# Side-chain changes in an antibody Fv modelled against MntR

The target is MntR, a manganese-responsive transcriptional regulator from Bacillota, modelled with this sequence: MKLHASGEDYLETILVLQKKLGMVRSVDVARHMGVSKPSVCVAVNTLKDGGFITMDEDHFSHLSNVGRKVAEKIYERHCFFTE

The starting antibody Fv has these VH and VL sequences: VH: QVQLPESGPRLVKPSETLSLTCSVSGESMNSLLSWWTWIRQHPGKGLEWIGNIIAIGTASYSPSLKTRLTISIDTSKNQFYLRLNSATAADTAVYYCARRSPRFSGEGLHGLVIDVWGQGTTVTVSS VL: DIVMTQSPLSLPVTPGEPASISCRSSQSLLRNNGNTNLDWYLQKPGQSPQLLIYLVSNRFSGVPDRFSGSGSGTYFTLKISRVEAEDVGVYYCMQASGGLYTFGQGTKVEIK

Computed backbone of the complex, before any changes:
């Protein structure tokens, strides 16, 4: 586990959790990454402001079109360099 | 230590294309969350955002310039580019490249800021 | 299409005195996530702009604590508690909503 999470880690986590859970809340991200929920909320809001994440009325986090392309690229990099 | 020198012709004739290069040094453009940005400043006037691009090639443009504007990126050369067609005297300005990125600090991932600016290059559009 | 309007456009100051610059937006900058993407930049004579304040009130790394930002909605203020000679230059507010960035016209701060 990293000592602190990068913005790329959050996007990759949302991609992975969306596949597992269908709908992703901040608490799901916090549990997966081992960080506090307040930290997740601040990071998600930062990434939302950057255009990578959208959030619906029920507080589920979604990747934007550009956020998905970025998250998929990050995931590819980790799969390629794992081993 | 990150530097963003701008380069390109300093004089452009009306109706021709204004073309600039920003060369990024001190870091690789492989960061996927940085918006590589063009901003200009007309003589005696304030700052105007032109547009930006991220490493996966997605670009955003100022609505006032969008029809004439192309921003592109080549991560293998650590460069991004500005191309503004059909130049007029109104395009005379100092052009800056800049980096807008999520801020990571002891408080976590908080803020999306323009934290690095180039020195600027003056482009004059004149007959 | 958010217009940012700064006041005053010219601000002569005496070193050691406070200074205040305002910035008004044509629409509320409060986002439904609670953030307000309102930043302040300083362009010193002959230099590129530099970040001072982000998200209304957060000082960027290395910025002296005599600079403070405040405001909400459509009205924002940058204050310098005790102006120093090195604080001269043009101050810009910037909003970054909806993927579009808009600067104010700038406030030129100079020594009387």
């Amino acid at each position: 586990m990293k000592l602190h999470a990068s913005g790329e880690d959050y996007l990759e986590t949302i991609l992975v959790l969306q596949k597992k859970l269908g709908m992703v809340r901040s608490v799901d991200v916090a549990r997966h990454m081992g960080v506090s929920k307040p930290s997740v909320c601040v990071a998600v809001n930062t990434l939302k402001d950057g255009g990578f994440i959208t959030m619906d009325e029920d507080h589920f986090s979604h990747l934007s079109n550009v956020g998905r392309k970025v998250a998929e690229k990050i995931y590819e990099r980790h799969c390629f360099f794992t081993e | 230590q990150v530097q963003l020198p701008e380069s390109g012709p300093r004089l452009v004739k009306p109706s021709e294309t204004l073309s600039l290069t920003c060369s990024v040094s001190g870091e690789s453009m492989n960061s996927l969350l940085s918006w590589w940005t063009w901003i200009r400043q007309h003589p005696g006037k304030g700052l105007e955002w032109i547009g930006n691009i991220i490493a996966i090639g997605t670009a955003s443009y100022s609505p006032s310039l969008k029809t004439r504007l192309t921003i592109s990126i080549d991560t293998s050369k650590n460069q991004f580019y500005l191309r503004l067609n059909s130049a007029t005297a109104a395009d005379t300005a100092v052009y800056y490249c800049a980096r807008r990125s999520p801020r990571f600090s002891g408080e976590g991932l908080h803020g999306l800021v323009i934290d690095v600016w180039g020195q600027g290059t003056t482009v004059t559009v004149s007959s | 299409d958010i217009v940012m309007t700064q006041s005053p456009l010219s601000l002569p100051v005496t070193p050691g005195e406070p200074a205040s610059i305002s910035c008004r937006s044509s629409q509320s900058l409060l986002r439904n996530n609670g953030n307000t993407n309102l930043d302040w930049y300083l362009q010193k004579p002959g230099q590129s702009p530099q970040l001072l304040i982000y998200l209304v009130s957060n000082r960027f790394s290395g910025v002296p604590d005599r600079f403070s930002g405040s405001g909400s909605g459509t009205y924002f203020t940058l204050k310098i508690s005790r102006v120093e000679a090195e604080d001269v230059g043009v101050y810009y507010c910037m909003q970054a909503s909806g993927g579009l960035y808009t600067f104010g016209q700038g406030t030129k701060v100079e020594i009387k």

The site is largely helical. VH covers a mostly nonpolar surface that includes MntR's Gly7, Leu47, Phe52, Val66 and Val70, while VL meets its polar Asn45, Lys48 and Asp49. Antibody residues are marked VH or VL and numbered sequentially along each chain; unmarked residues belong to MntR.

All structures and effects described here come from structure prediction, and none has been measured. Each step is compared with the reference, the best design so far, which is initially the starting Fv.

## Step 1: VH L33F and VL N33V/N37L

VH Leu33 rests on Gly7, Glu8 and Phe52, while VL Asn33 and VL Asn37 both hydrogen-bond to Asp49. The changes are predicted to impair binding. The phenylalanine additionally reaches Leu11 and Leu47, but both VL bonds to Asp49 disappear, as do three VH hydrogen bonds. Extra nonpolar contact apparently fails to repay those losses.

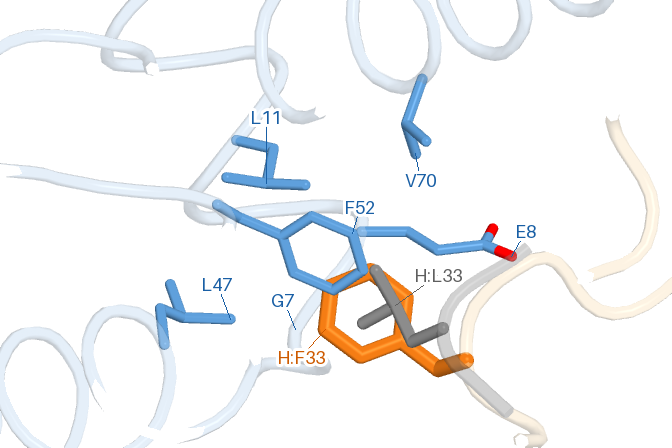
VH L33F near Gly7, Glu8, Leu11 and Phe52, with the old side chain gray, the new one orange and target residues blue. Each close-up shows one of several predicted models, with close polar atoms joined by dashes; the description keeps to bonds found in a majority of the models.

## Step 2: VH I56Y and VL N32D/N33R

VH Ile56 lies against Lys69 and Val70, VL Asn32 bonds to Lys48, and VL Asn33 engages Asn45, Lys48 and Asp49. Predicted binding is greatly reduced. In a shifted pose, the tyrosine meets Lys73, the aspartate finds no stable partner, and the arginine lies on Pro38 and Val42. Losing polar anchors may be responsible.

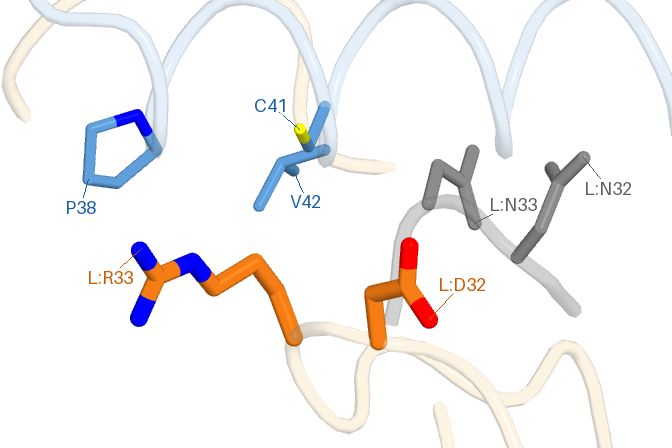
VL N32D/N33R near Pro38, Cys41 and Val42, with the old binder superposed on the new pose.

## Step 3: VH L33A/T58S/L109F

VH Leu33 covers Gly7, Glu8 and Phe52, VH Thr58 touches Val66, and VH Leu109 sits against Gly7, Ala43 and Leu47. The variant is far inferior by the score. Its pose is too uncertain for contacts to be read, although trimming two side chains while enlarging a third could plausibly spoil the fit.

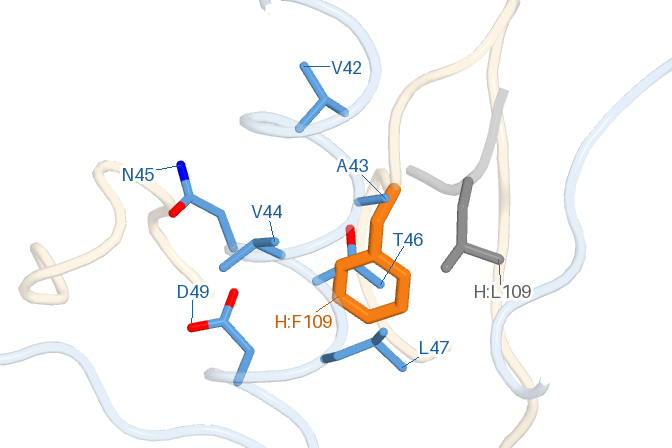
VH L109F near Ala43, Thr46 and Leu47, with the variant superposed on the earlier design's pose.

## Step 4: VH G111A and VL N33D/N37S

VH Gly111 makes a backbone hydrogen bond to Thr46, and VL Asn33 and VL Asn37 both bond to Asp49. These changes are predicted to strengthen binding, and the variant becomes the reference. The pose shifts: the aspartate settles on Cys41, Val42 and Asn45, the serine keeps a bond to Asp49, and the alanine only grazes Thr46, which now bonds to VH His110. The new seating may explain the gain, but no change is tested alone.

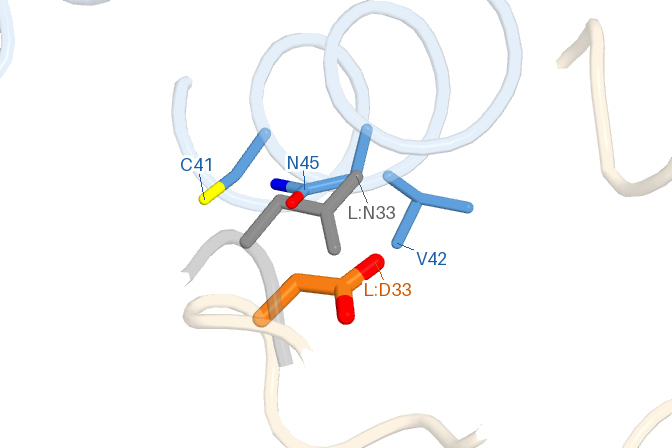
VL N33D near Cys41, Val42 and Asn45, with the old binder superposed on the new pose.

## Step 5: VH S31N/L33F/F104L

VH Ser31 grazes Glu8, VH Leu33 now touches Leu47 as well as its original partners, and VH Phe104 rests on Ser6. The changes are predicted to weaken binding sharply. The asparagine meets His4, the new leucine Leu3, and the phenylalanine again Leu11. As in step 1, VH Leu32 loses its backbone bond to Glu8, suggesting that the ring displaces its neighbour.

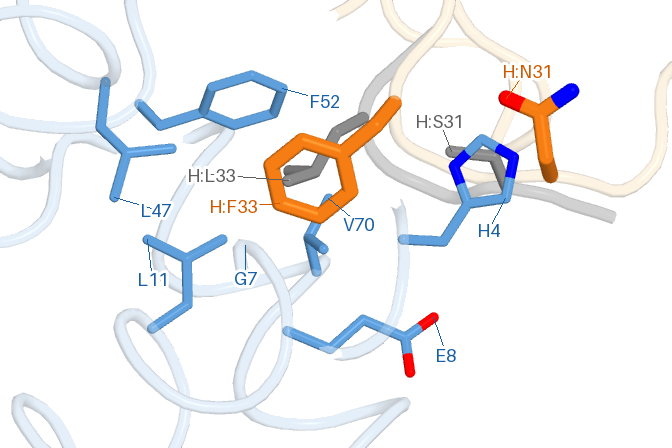
VH S31N/L33F near His4, Glu8, Leu11 and Phe52.

## Step 6: VH W35V/F104Y/H110N

VH Trp35 bonds to the Gly50 backbone and covers Phe52 and Val66, VH Phe104 touches Ser6, and VH His110 makes a backbone bond to Thr46. Predicted binding is essentially unchanged, and the reference stays. The valine gives up most of the tryptophan's contact, and the asparagine preserves the Thr46 bond. New hydrogen bonds, from the tyrosine to the Gly7 backbone and from VH Arg100 to the Gly50 backbone, may offset the loss.

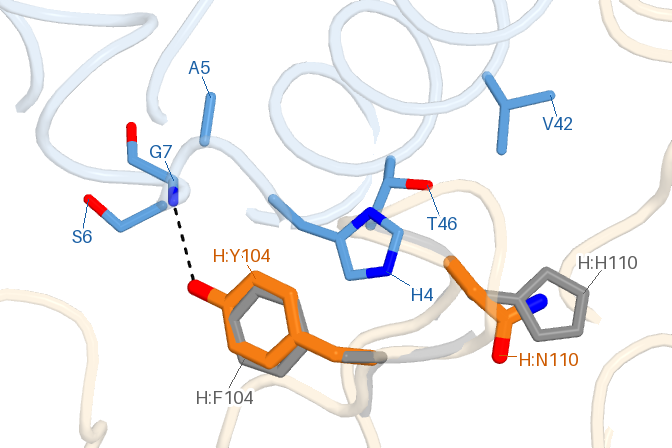
VH F104Y/H110N near Ser6, Gly7 and Thr46.

## Step 7: VH L33Y and VL N32K/A96P

VH Leu33 sits among Gly7, Glu8, Leu47 and Phe52, VL Asn32 bonds to Asn45, and VL Ala96 skims Asp49. By the score, the variant is markedly inferior. The lysine reaches His59 and the proline contacts Asp49, but the tyrosine leaves Leu47 and Phe52, possibly because the space suits a smaller side chain.

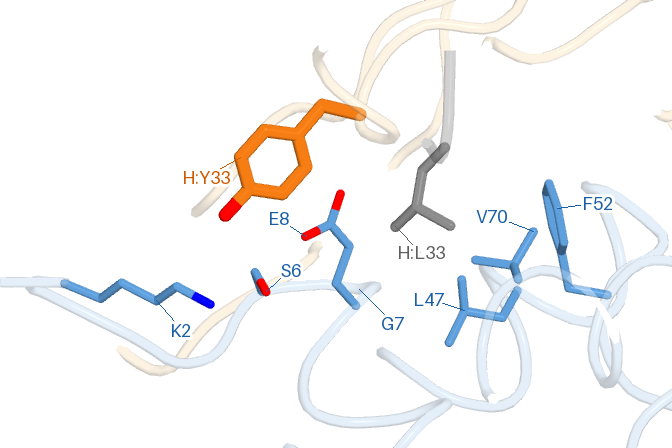
VH L33Y near Gly7, Glu8, Leu47 and Phe52.

## Step 8: VH I56Y/H110Q and VL G98Q

VH Ile56 contacts Lys69 and Val70, VH His110 bonds to Thr46, and VL Gly98 lightly touches Lys48 and Asp49. Predicted binding is reduced. Both glutamines make backbone bonds, the VH one to Thr46 and the VL one to Lys48. The tyrosine again trades Lys69 and Val70 for Lys73, making it a likely source of the cost.

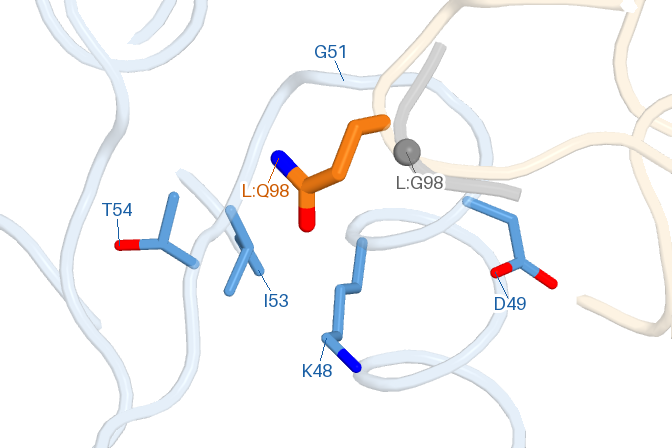
VL G98Q near Lys48 and Asp49.

## Step 9: VH S31G/I54V and VL G98Q

VH Ser31 and VL Gly98 make only marginal contact, whereas VH Ile54 lies on Phe52 and Val66. The variant is about level by the score and is not retained. The valine keeps both partners, the new glycine still grazes Glu8, and the glutamine makes a backbone bond to Asp49. Preserved packing probably explains the tolerance.

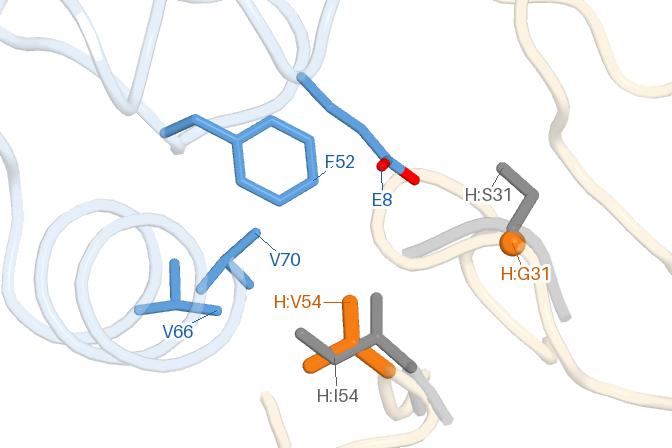
VH S31G/I54V near Glu8, Phe52 and Val66.

## Step 10: VH E107D and VL R31Q/N32S

VH Glu107 brushes Ser39, VL Arg31 forms a salt bridge with Asp49 and bonds to the Val42 backbone, and VL Asn32 bonds to Asn45. The changes are predicted to impair binding. The aspartate remains peripheral, the serine makes little contact, and the glutamine offers Asp49 only a neutral hydrogen bond. VL Ser37 also loses its Asp49 bond, so poorer pairing of that carboxylate is a plausible cause.

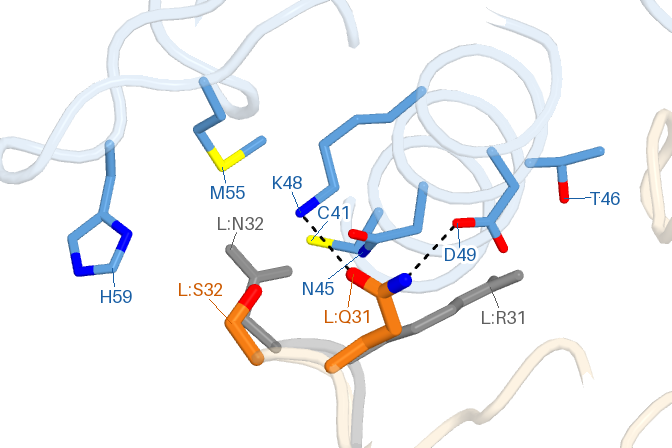
VL R31Q/N32S near Asn45, Asp49 and Met55.

## Step 11: VH W35F/L112Y and VL S37K

VH Trp35 bonds to Gly50, VH Leu112 rests on Thr46, and VL Ser37 bonds to Asp49. The variant is inferior by the score. The tyrosine stays on Thr46 and the lysine adds a salt bridge to Asp49, but the phenylalanine lacks the indole NH to bond with Gly50. Packing on Val66 and Leu47 also recedes, perhaps outweighing the added charge pair.

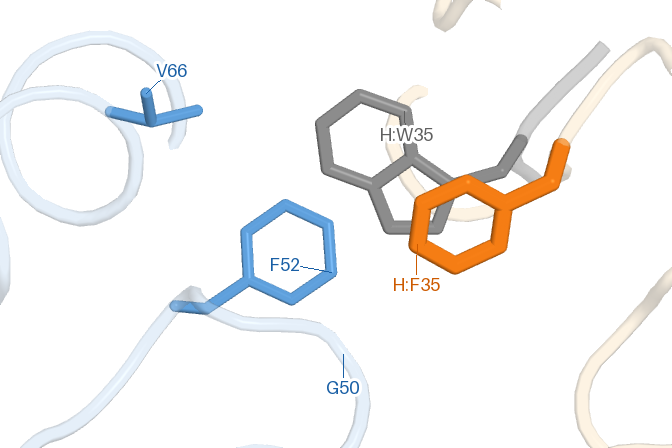
VH W35F near Gly50, Phe52 and Val66.

## Step 12: VL D33L/G98L/G99W

VL Asp33 contacts Cys41, Val42 and Asn45, VL Gly98 skims Lys48 and Asp49, and VL Gly99 bonds backbone to backbone with Asp49. Predicted binding falls steeply. VL Leu33 keeps only Cys41, VL Leu98 takes over the Asp49 bond, and the tryptophan reaches Gly51 and Val66. VH Leu32 loses hold of Glu8, suggesting that the added bulk disturbs the wider interface.

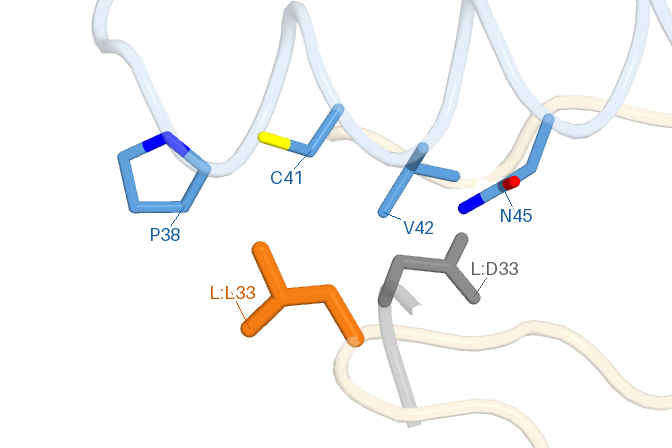
VL D33L near Cys41, Val42 and Asn45.

## Step 13: VH E107G and VL D33N/S37N

VH Glu107 barely reaches Ser39, while VL Asp33 lies against Cys41, Val42 and Asn45 and VL Ser37 bonds to Asp49. The changes, two of them reversions, are predicted to weaken binding greatly. The glycine grazes His4, VL Asn33 retains only faint contact, and VL Asn37 touches Asp49 without bonding. The original asparagines seem ill suited to this background, though the glycine may contribute.

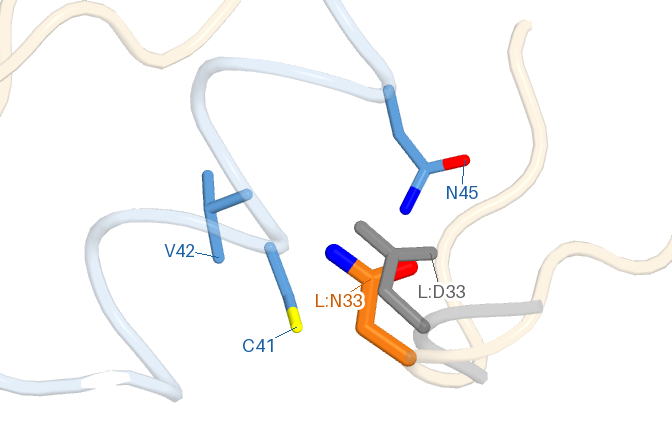
VL D33N near Cys41, Val42 and Asn45.

## Step 14: VH S31T and VL S37H/G98Q

VH Ser31 and VL Gly98 touch the target only lightly, and VL Ser37 bonds to Asp49. Predicted binding is much reduced. The threonine has no consistent contact, the glutamine makes only glancing ones, and the histidine meets Asp49 without bonding. VH Leu32 also loses its Glu8 bond. Because G98Q is tolerated in step 9, the other two changes are the likelier causes.

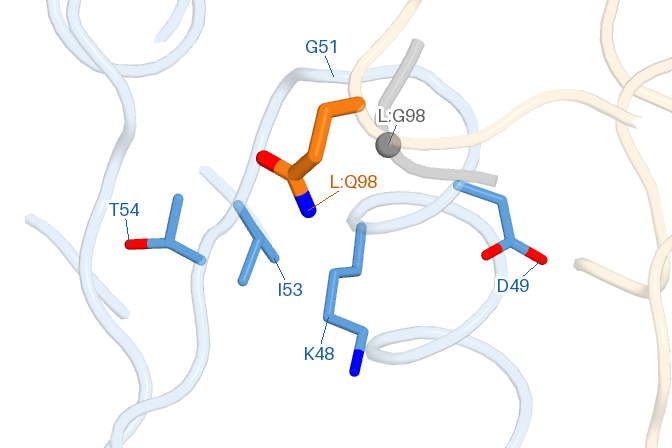
VL G98Q near Lys48, Asp49 and Gly51.

## Step 15: VH F104Y/L112M and VL G98N

VH Phe104 rests on Ser6, VH Leu112 on Thr46, and VL Gly98 skims Lys48 and Asp49. The changes are predicted to improve binding, and the variant becomes the reference. The tyrosine adds His4 and bonds to the Gly7 backbone, the methionine spans Thr46 and Gly50, and the asparagine bonds to Lys48. Each adds contact and may share in the gain.

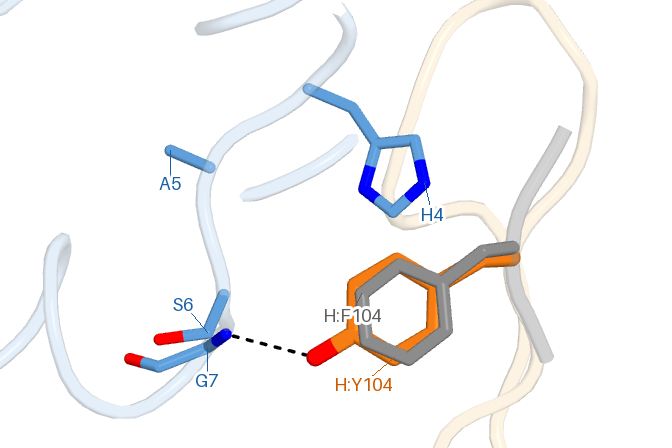
VH F104Y near His4, Ser6 and Gly7.

## The resulting design

The best design combines steps 4 and 15, carrying VH F104Y/G111A/L112M and VL N33D/N37S/G98N. It is far superior to the start by the score, and its interface is confidently predicted.

Its sequences are: VH: QVQLPESGPRLVKPSETLSLTCSVSGESMNSLLSWWTWIRQHPGKGLEWIGNIIAIGTASYSPSLKTRLTISIDTSKNQFYLRLNSATAADTAVYYCARRSPRYSGEGLHAMVIDVWGQGTTVTVSS VL: DIVMTQSPLSLPVTPGEPASISCRSSQSLLRNDGNTSLDWYLQKPGQSPQLLIYLVSNRFSGVPDRFSGSGSGTYFTLKISRVEAEDVGVYYCMQASNGLYTFGQGTKVEIK

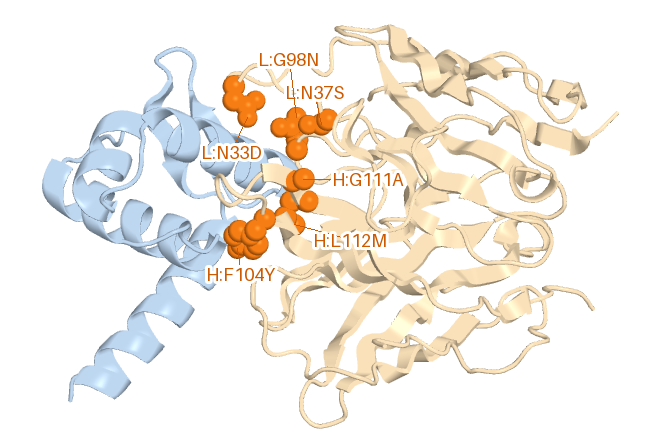
The final complex, with MntR pale blue, the Fv pale orange and side chains that differ from the start as orange spheres.

## What MntR wants from a binder

On the VH side, the predictions favor aliphatic side chains of moderate size: VH Leu32 against Val70 and Ile74, with its backbone bonded to Glu8; VH Leu33 and isoleucine or valine at VH 54 against Phe52; VH Ile56 against Val70; and VH Leu109 against Ala43 and Leu47. VH Trp35 and VH Tyr104 combine ring packing with hydrogen bonds to the target backbone, and VH Met112 covers Thr46 and Gly50.

On the VL side, they favor polar partners. Asp49 is held by the charge of VL Arg31, the small VL Ser37 and the backbone of VL Gly99, while VL Asp33 lies against Cys41, Val42 and Asn45, and VL Asn98 bonds to Lys48.

The predictions argue against aromatic rings at VH 33 and VH 56, nonpolar residues at VL 33, larger replacements for VL Ser37, and loss of the charge at VL 31. Since the changes always come in groups, these preferences remain inferences about individual positions.